# Fitting a nanobody to a cyanobacterial ferredoxin domain

The target, a (2Fe-2S) ferredoxin domain-containing protein from Cyanobacteriota: MADFSTSPSLDRVTSPNEPRPQVFVCQHRSCANNGSAETLQAFQRENLEAFDVLGCGCLGQCSSGPTVRVTSDETWYCRVKAADVPHIVDRHLKGGEPVEEKLNSRIHRMVWGMGNG

The starting nanobody: QVQLQESGGGLVQTGGSLRLSCKASGRGYSIITMAWSRQAPGKQREFVASIGINIPLIYYSGSVKGRFTVSRDNAKETVYLQMNDLKPEDSAVYYCAALAFPEGYPEIEPNDYWGRGTQVTVSS

In silico complex, binder last:
């Protein structure tokens, strides 16, 4: 279970002077080759009231595409197929629990620099 | 930019304990993950432990699992590494690292930032 003791997520999504949380779906060429247009469309069909769903350019993670970034808690997903989207929406975006099996381990485990590419 | 300052290193006997701290500072950046690595003389730098900032995912290398604990205090912007049952092979410079991106730039790649390190020496 995620622990959000550093900041209240409700303040970030409900403040009138802060941008709405966003779901970015990478549309860069490598992600597009792995079906990211369908992934973006799947998020758009969910008609999320609390999130803006946007296509975006390269997020630097295209080898693990399609990449999805959720800005409310900075969750980065990899290899997100259109079929994964309803689960992510229900579990994470509505239920507050990131889907661990889709997390980008380079980002969330911090596999970096010293030959861990 | 993010600046990281490690502290808490020192000399300790085999079987002893130390707690390392890593204070993060900087404005306008969001940190996703913080981690500890170490490098002993003549060896490659190796992963020790990591902790997520908003998602509390914690990982350990096999060589330290069960002996080391990573934790964070968000109010102090500090990550800790509690090292118990220390062995001579744990002697190394311990580095703190963070993966972060500038706030307000939603399409920018996250970058890693590193501290200068703190020496841990475990005597037999």
């Amino acid at each position: 279970m995620a622990d959000f003791s550093t900041s209240p997520s409700l303040d970030r999504v409900t403040s009138p002077n802060e941008p709405r949380p966003q779901v970015f779906v990478c549309q860069h060429r490598s992600c597009a080759n792995n079906g990211s247009a369908e992934t973006l469309q799947a998020f758009q069909r969910e008609n999320l009231e609390a999130f803006d769903v946007l296509g975006c350019g390269c997020l630097g993670q295209c080898s693990s595409g399609p990449t999805v970034r959720v800005t409310s808690d900075e969750t980065w997903y990899c290899r997100v197929k259109a079929a994964d989207v309803p689960h992510i929406v229900d579990r994470h975006l509505k239920g507050g629990e990131p889907v661990e099996e889709k997390l980008n381990s380079r980002i969330h485990r911090m596999v970096w620099g010293m030959g861990n590419g | 930019q993010v600046q990281l300052q490690e502290s808490g290193g020192g000399l300790v006997q085999t079987g002893g304990s130390l707690r390392l701290s890593c204070k993060a500072s900087g404005r306008g950046y969001s940190i996703i993950t913080m981690a500890w690595s170490r490098q002993a003389p003549g060896k490659q730098r190796e992963f020790v432990a990591s902790i997520g900032i908003n998602i509390p995912l914690i990982y350990y290398s096999g060589s330290v699992k069960g002996r080391f604990t990573v934790s964070r205090d968000n109010a102090k912007e500090t990550v800790y590494l509690q090292m118990n049952d220390l062995k001579p092979e744990d002697s190394a410079v311990y580095y703190c690292a963070a993966l972060a991106f500038p706030e307000g730039y939603p399409e920018i790649e996250p970058n890693d930032y590193w501290g200068r390190g703190t020496q841990v020496t475990v005597s037999s």

The site combines a short target helix around Ile107, strands carrying Arg69, Glu74 and Trp76, and nearby loops. The nanobody's CDR1 and CDR3 share Trp76 and Ile107, while CDR2 stretches from the target's Asp73 to Arg109. Numbering is sequential along each chain, not an antibody scheme.

All structures and binding outcomes here are computer predictions, not measurements. Each candidate makes two swaps in the current lead and is compared with it.

## CDR2 and the target's helix

Would dropping I32F/S50F from the panel mean missing a better binder? No, predicted binding falls sharply. In the starting nanobody, Ile32 rests against the target's Trp76 and Ile107, and Ser50 hydrogen-bonds to the backbone of its Arg109. The candidate has no reliable pose, perhaps because two rings crowd a close fit.

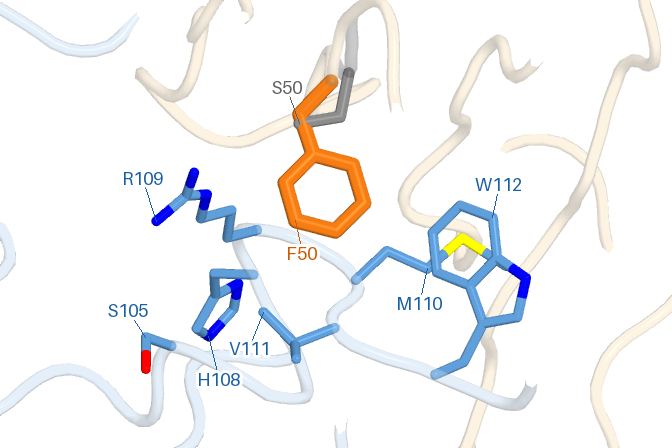
S50F overlaid on the earlier pose near target His108, Arg109 and Met110, with the old side chain gray, the new one orange and target residues blue. In every panel, a dashed line is a polar contact in that particular model; the text goes by what most predictions agree on, which may be fewer bonds.

Would I regret ordering S50Y/P56A? Probably, since modelled binding is much worse, with no dependable pose. The binder's Pro56 only grazes target Ala2, though it may stiffen CDR2. Tyrosine keeps a hydroxyl at position 50, but holds it much farther out than serine does.

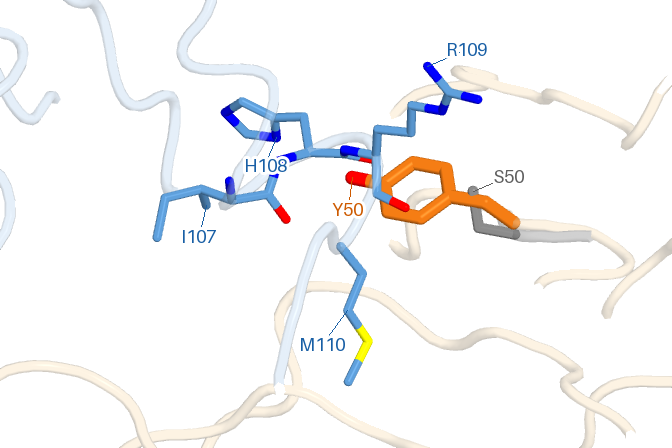
S50Y overlaid on the earlier pose, beside target Ile107 to Met110.

Should L57I/Y105I go into affinity maturation? No, it is expected to undermine binding badly. The binder's Leu57 lies against target Leu103 and His108, while its Tyr105 in CDR3 just brushes Arg69. Isoleucine branches closer to the backbone than leucine and may fit differently, but without a credible pose neither swap can be singled out.

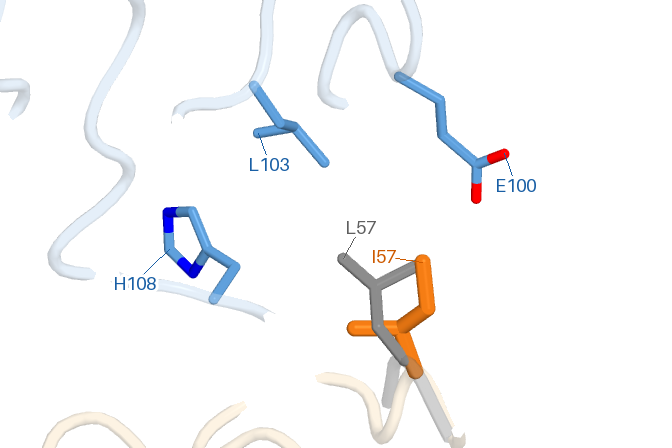
L57I overlaid on the earlier pose, with target Glu100, Leu103 and His108.

What should we expect from S50W/E109V? Much weaker predicted binding. The largest side chain replaces the binder's Ser50, and valine replaces Glu109, a CDR3 residue resting on target Gly60. The complex no longer settles into a clear arrangement, again suggesting limited room at position 50.

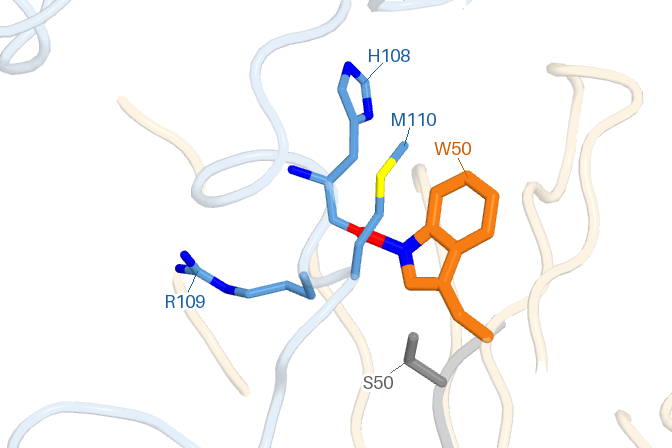
S50W beside target His108, Arg109 and Met110.

Is S50Y/I55L deleterious? Yes, severely so in the model, which finds no convincing pose. The binder's Ile55 sits against target Thr75 and Pro98, and leucine keeps its greasy character. Tyr50, now in two poor candidates, is the likelier suspect.

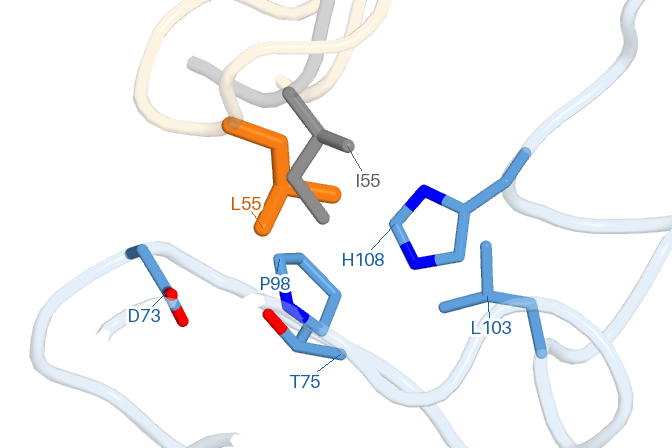
I55L among target Asp73, Thr75 and Pro98.

Would skipping S50V/D112I cost us a better binder? No, computed binding drops steeply and the pose becomes uncertain. Asp112, late in CDR3, only skims target Met110. Valine is fairly small but has no hydroxyl, so hydrogen bonding may matter at position 50 alongside size.

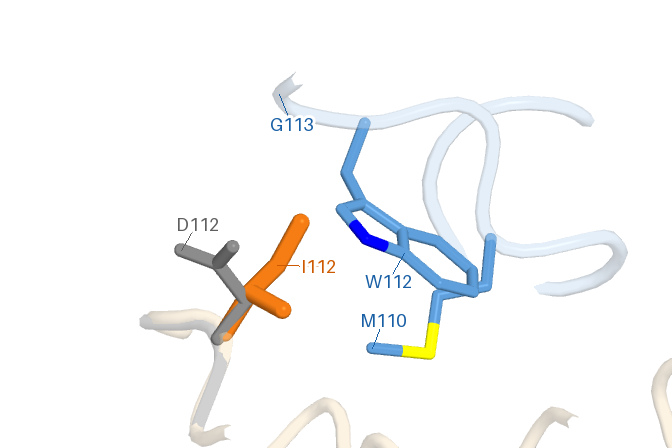
D112I overlaid on the earlier pose, near target Met110 and Trp112.

Is I55V/D112P an order I'd regret? No, it improves predicted binding and becomes the current lead. The binder's Val55 keeps target Pro98 but lets go of Thr75, and its Pro112 lightly touches Met110 and Trp112. The pose shifts: binder Ala97 meets Met110, Leu99 reaches Trp112, and Ser50 moves its hydrogen bond to the backbone of target His108. Trading a charge for a rigid, nonpolar ring plausibly suits this greasy patch, though the swaps share the credit.

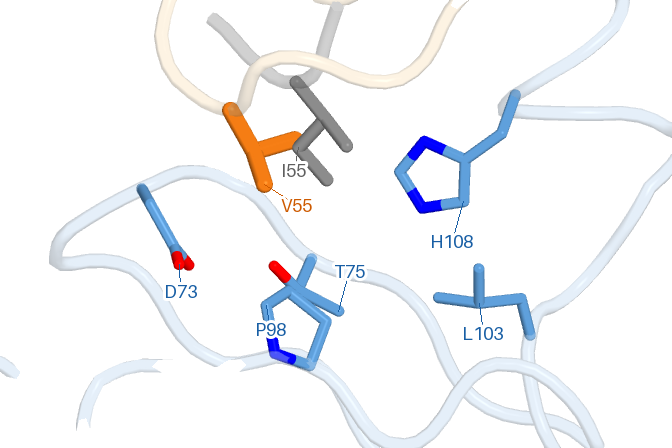
I55V with target Asp73, Thr75 and Pro98.

Does S50Q/L57A belong in the maturation round? No, modelled binding is far weaker, with no trustworthy pose. Glutamine is polar but may be too long to reproduce Ser50's bond to the target backbone. Alanine removes most of the side chain that covered target Leu103 and His108.

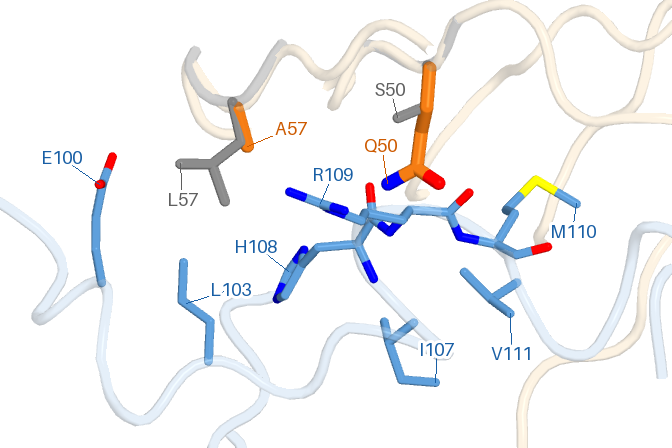
S50Q/L57A overlaid on the earlier pose, facing target Leu103, His108 and Arg109.

## CDR3 and the hydrophobic patch

What is I32V/P106R likely to do? Weaken predicted binding. The lead's Ile32 presses on target Glu74, Trp76 and Ile107, which the shorter valine only grazes. Arg106 in CDR3 preserves proline's contact with target Phe24 and its backbone hydrogen bond to Arg69. Looser packing at 32 is the visible loss, although a positive charge near Arg69 could also hurt.

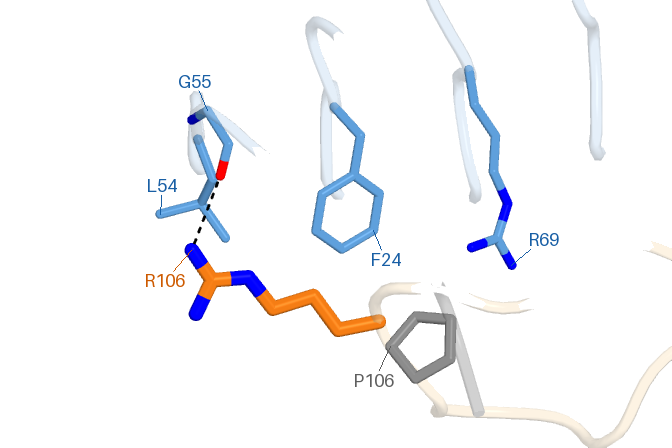
P106R near target Phe24 and Arg69.

Is G26H/L99W harmful? Yes, the expected loss of binding is large, and no pose is well supported. Gly26 in CDR1 has no consistent target contact, but Leu99 in CDR3 nestles among target Ile107, Met110 and Trp112. Tryptophan may overfill that space, and replacing glycine could also strain CDR1.

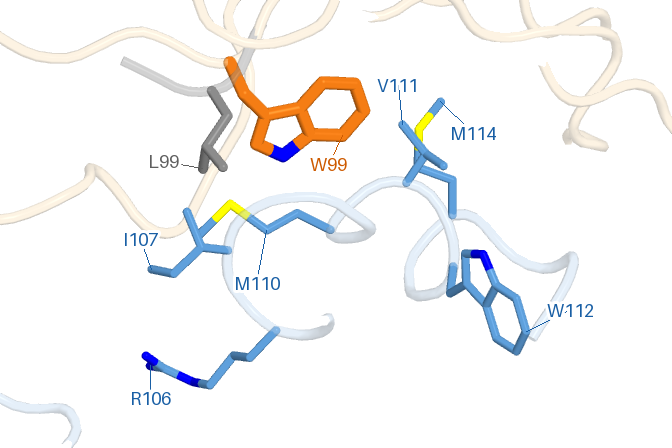
L99W among target Ile107, Met110 and Trp112.

Would leaving out L99V/N111L mean missing a better binder? Yes, it is predicted to bind better and takes over as the current lead. The binder's Val99 keeps all three of leucine's partners, and Leu111 brushes target Trp112 where asparagine made no steady contact. The pose shifts, and Ser50 stops packing against target Arg109. A compact, nonpolar CDR3 surface may seat better here, but these modest contact changes don't fully explain the gain.

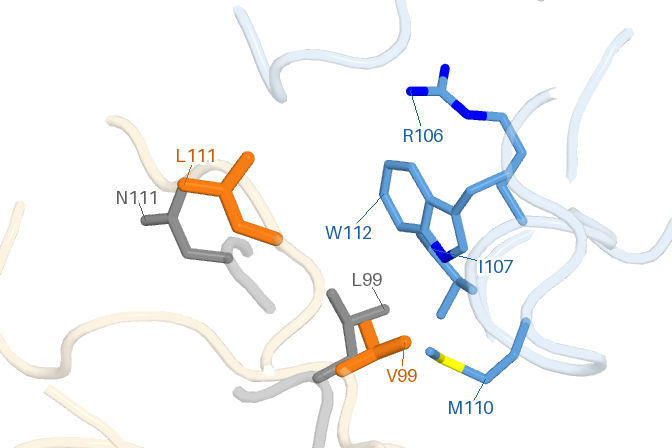
L99V/N111L with target Ile107, Met110 and Trp112.

Would ordering I32L/P110I be a mistake? Probably, as computed binding gets worse. The binder's Leu32 loses target Trp76, while Ile110 in CDR3 retains proline's contacts with Trp76 and Ile107. Elsewhere, Val99 parts from target Ile107 and Phe101 from Glu74, hinting that the swaps disturb how the loops sit together.

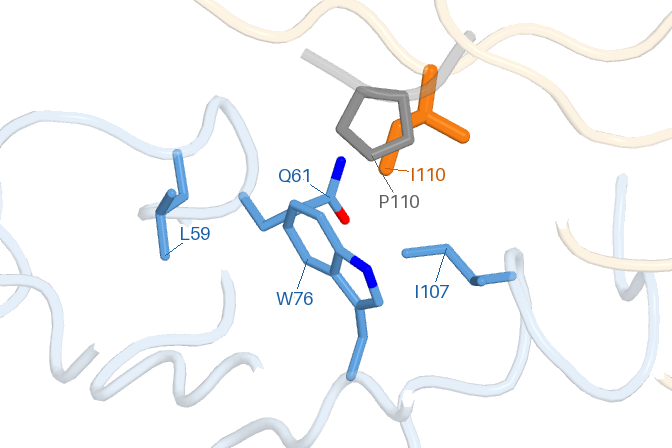
P110I beside target Trp76 and Ile107.

## Along the target's strands and loops

Should V55D/F101Y advance to maturation? No, it seems to damage binding heavily in the model, leaving the pose unresolved. The binder's Val55 touches target Asp73 and Pro98, so aspartate would put one negative charge beside another. Tyrosine adds a hydroxyl to Phe101, which leans on target Glu74. Repulsion is a reasonable guess at the cause.

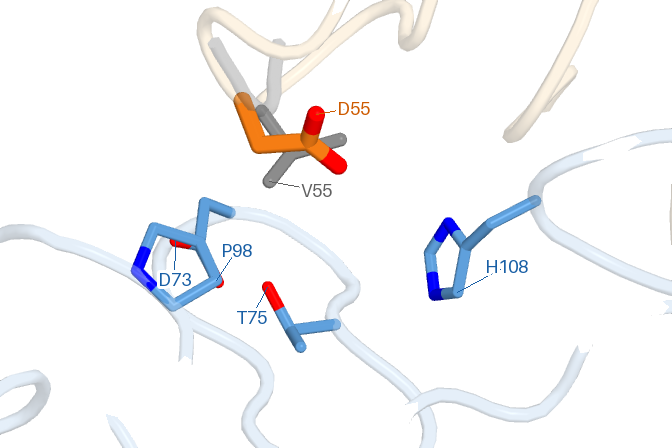
V55D overlaid on the earlier pose, near target Asp73 and Pro98.

How should I32L/I108M affect binding? It is predicted to weaken it greatly. This time the binder's Leu32 keeps target Glu74, Trp76 and Ile107. However, Ile108 in CDR3 packed against target Arg69 and Trp76, and the more flexible methionine makes no lasting contact. That points to position 108, without isolating it.

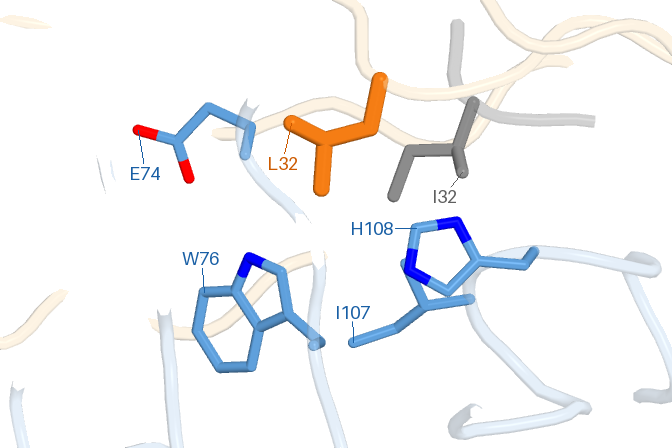
I32L with target Glu74, Trp76 and Ile107.

Is F101W/E107P detrimental? Yes, modelled binding suffers badly. The binder's Trp101 leaves target Glu74 for Arg69 and Trp76, and its Ile108 loses those same two residues, as though displaced by the bigger ring. Pro107 in CDR3, like the glutamate before it, makes only glancing contact around target Cys58.

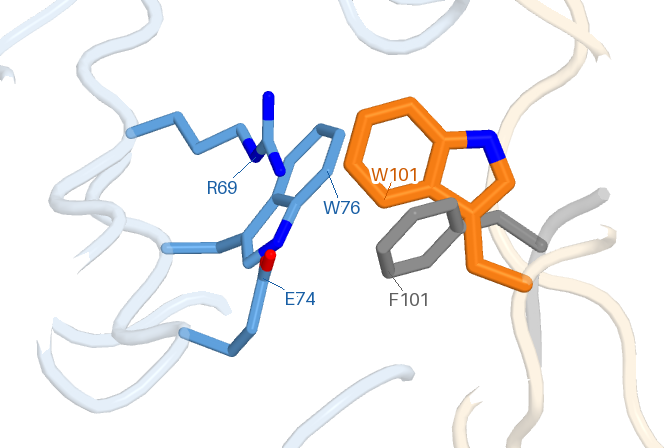
F101W among target Arg69, Glu74 and Trp76.

Would cutting S50E/N54G forfeit a better binder? No, predicted binding is far poorer. The binder's Glu50 packs on target Arg109 and Met110, hydrogen-bonding to the backbone of Met110 instead of His108. Gly54 scarcely reaches target Asp73, where asparagine sat firmly. The pose shifts, and although binder Phe47 gains target Val111, its Val55, Leu57 and Ile108 each lose a partner. The longer side chain may pull the interface out of register.

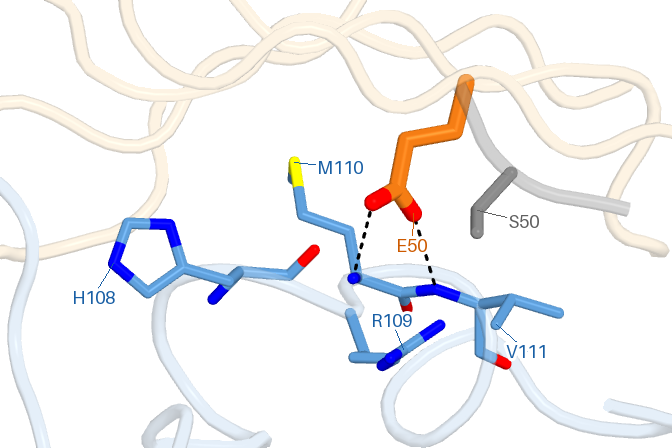
S50E beside target His108, Arg109 and Met110.

Would I regret ordering S30K/P102R? No, expected binding improves, making this the current lead. Neither original residue touched the target steadily, and Arg102 in CDR3 still doesn't. Lys30 in CDR1, however, forms a salt bridge with target Glu74 and a hydrogen bond to Thr6. The target's N-terminus also joins in: its Ala2 meets binder Ile31, its Phe4 meets Ala24, and its Asp3 pairs backbones with Tyr29. Lysine looks like the main contributor, though it is never tried alone.

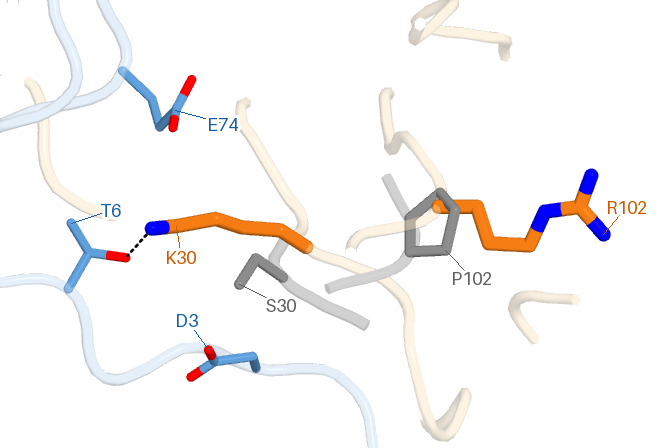
S30K/P102R with target Asp3, Thr6 and Glu74.

## What this target wants

The best design carries S30K/I55V/L99V/P102R/N111L/D112P and is predicted to bind far better than the start, with a confidently modelled interface.

Its sequence: QVQLQESGGGLVQTGGSLRLSCKASGRGYKIITMAWSRQAPGKQREFVASIGINVPLIYYSGSVKGRFTVSRDNAKETVYLQMNDLKPEDSAVYYCAAVAFREGYPEIEPLPYWGRGTQVTVSS

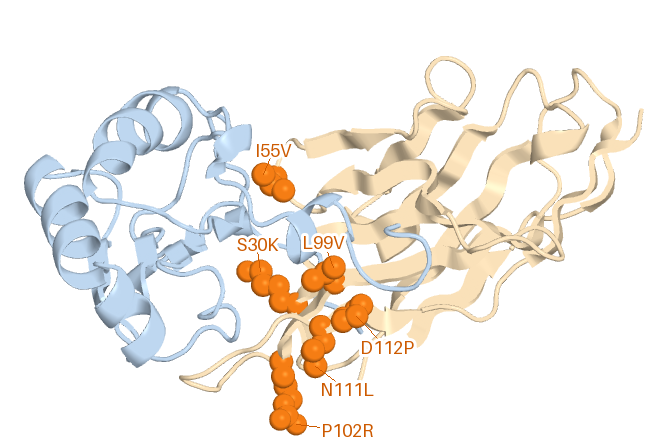
The final complex, with the target pale blue, the binder pale orange and the changed side chains as orange spheres.

The predictions favor closely fitted, nonpolar side chains over the target's Trp76, Ile107, Met110 and Trp112. On the binder, that means Ile32, Val99, Ile108 and Pro110, with Leu111 and Pro112 at the edge and Phe101 against target Glu74. In CDR2, they favor Asn54 by target Asp73, a small hydrophobic residue at 55 against Pro98, and Leu57 over Leu103 and His108. A positive side chain at binder position 30 complements target Glu74, with nearby CDR1 and framework residues gathering around the target's Phe4.

Since every swap comes paired, the warnings are inferences. The most consistent is to keep the binder's Ser50, because every candidate replacing it has far weaker predicted binding. The predictions also argue against tryptophan at binder positions 99 and 101, a negative charge at 55, and even conservative-looking changes to Ile32, Leu57 or Ile108.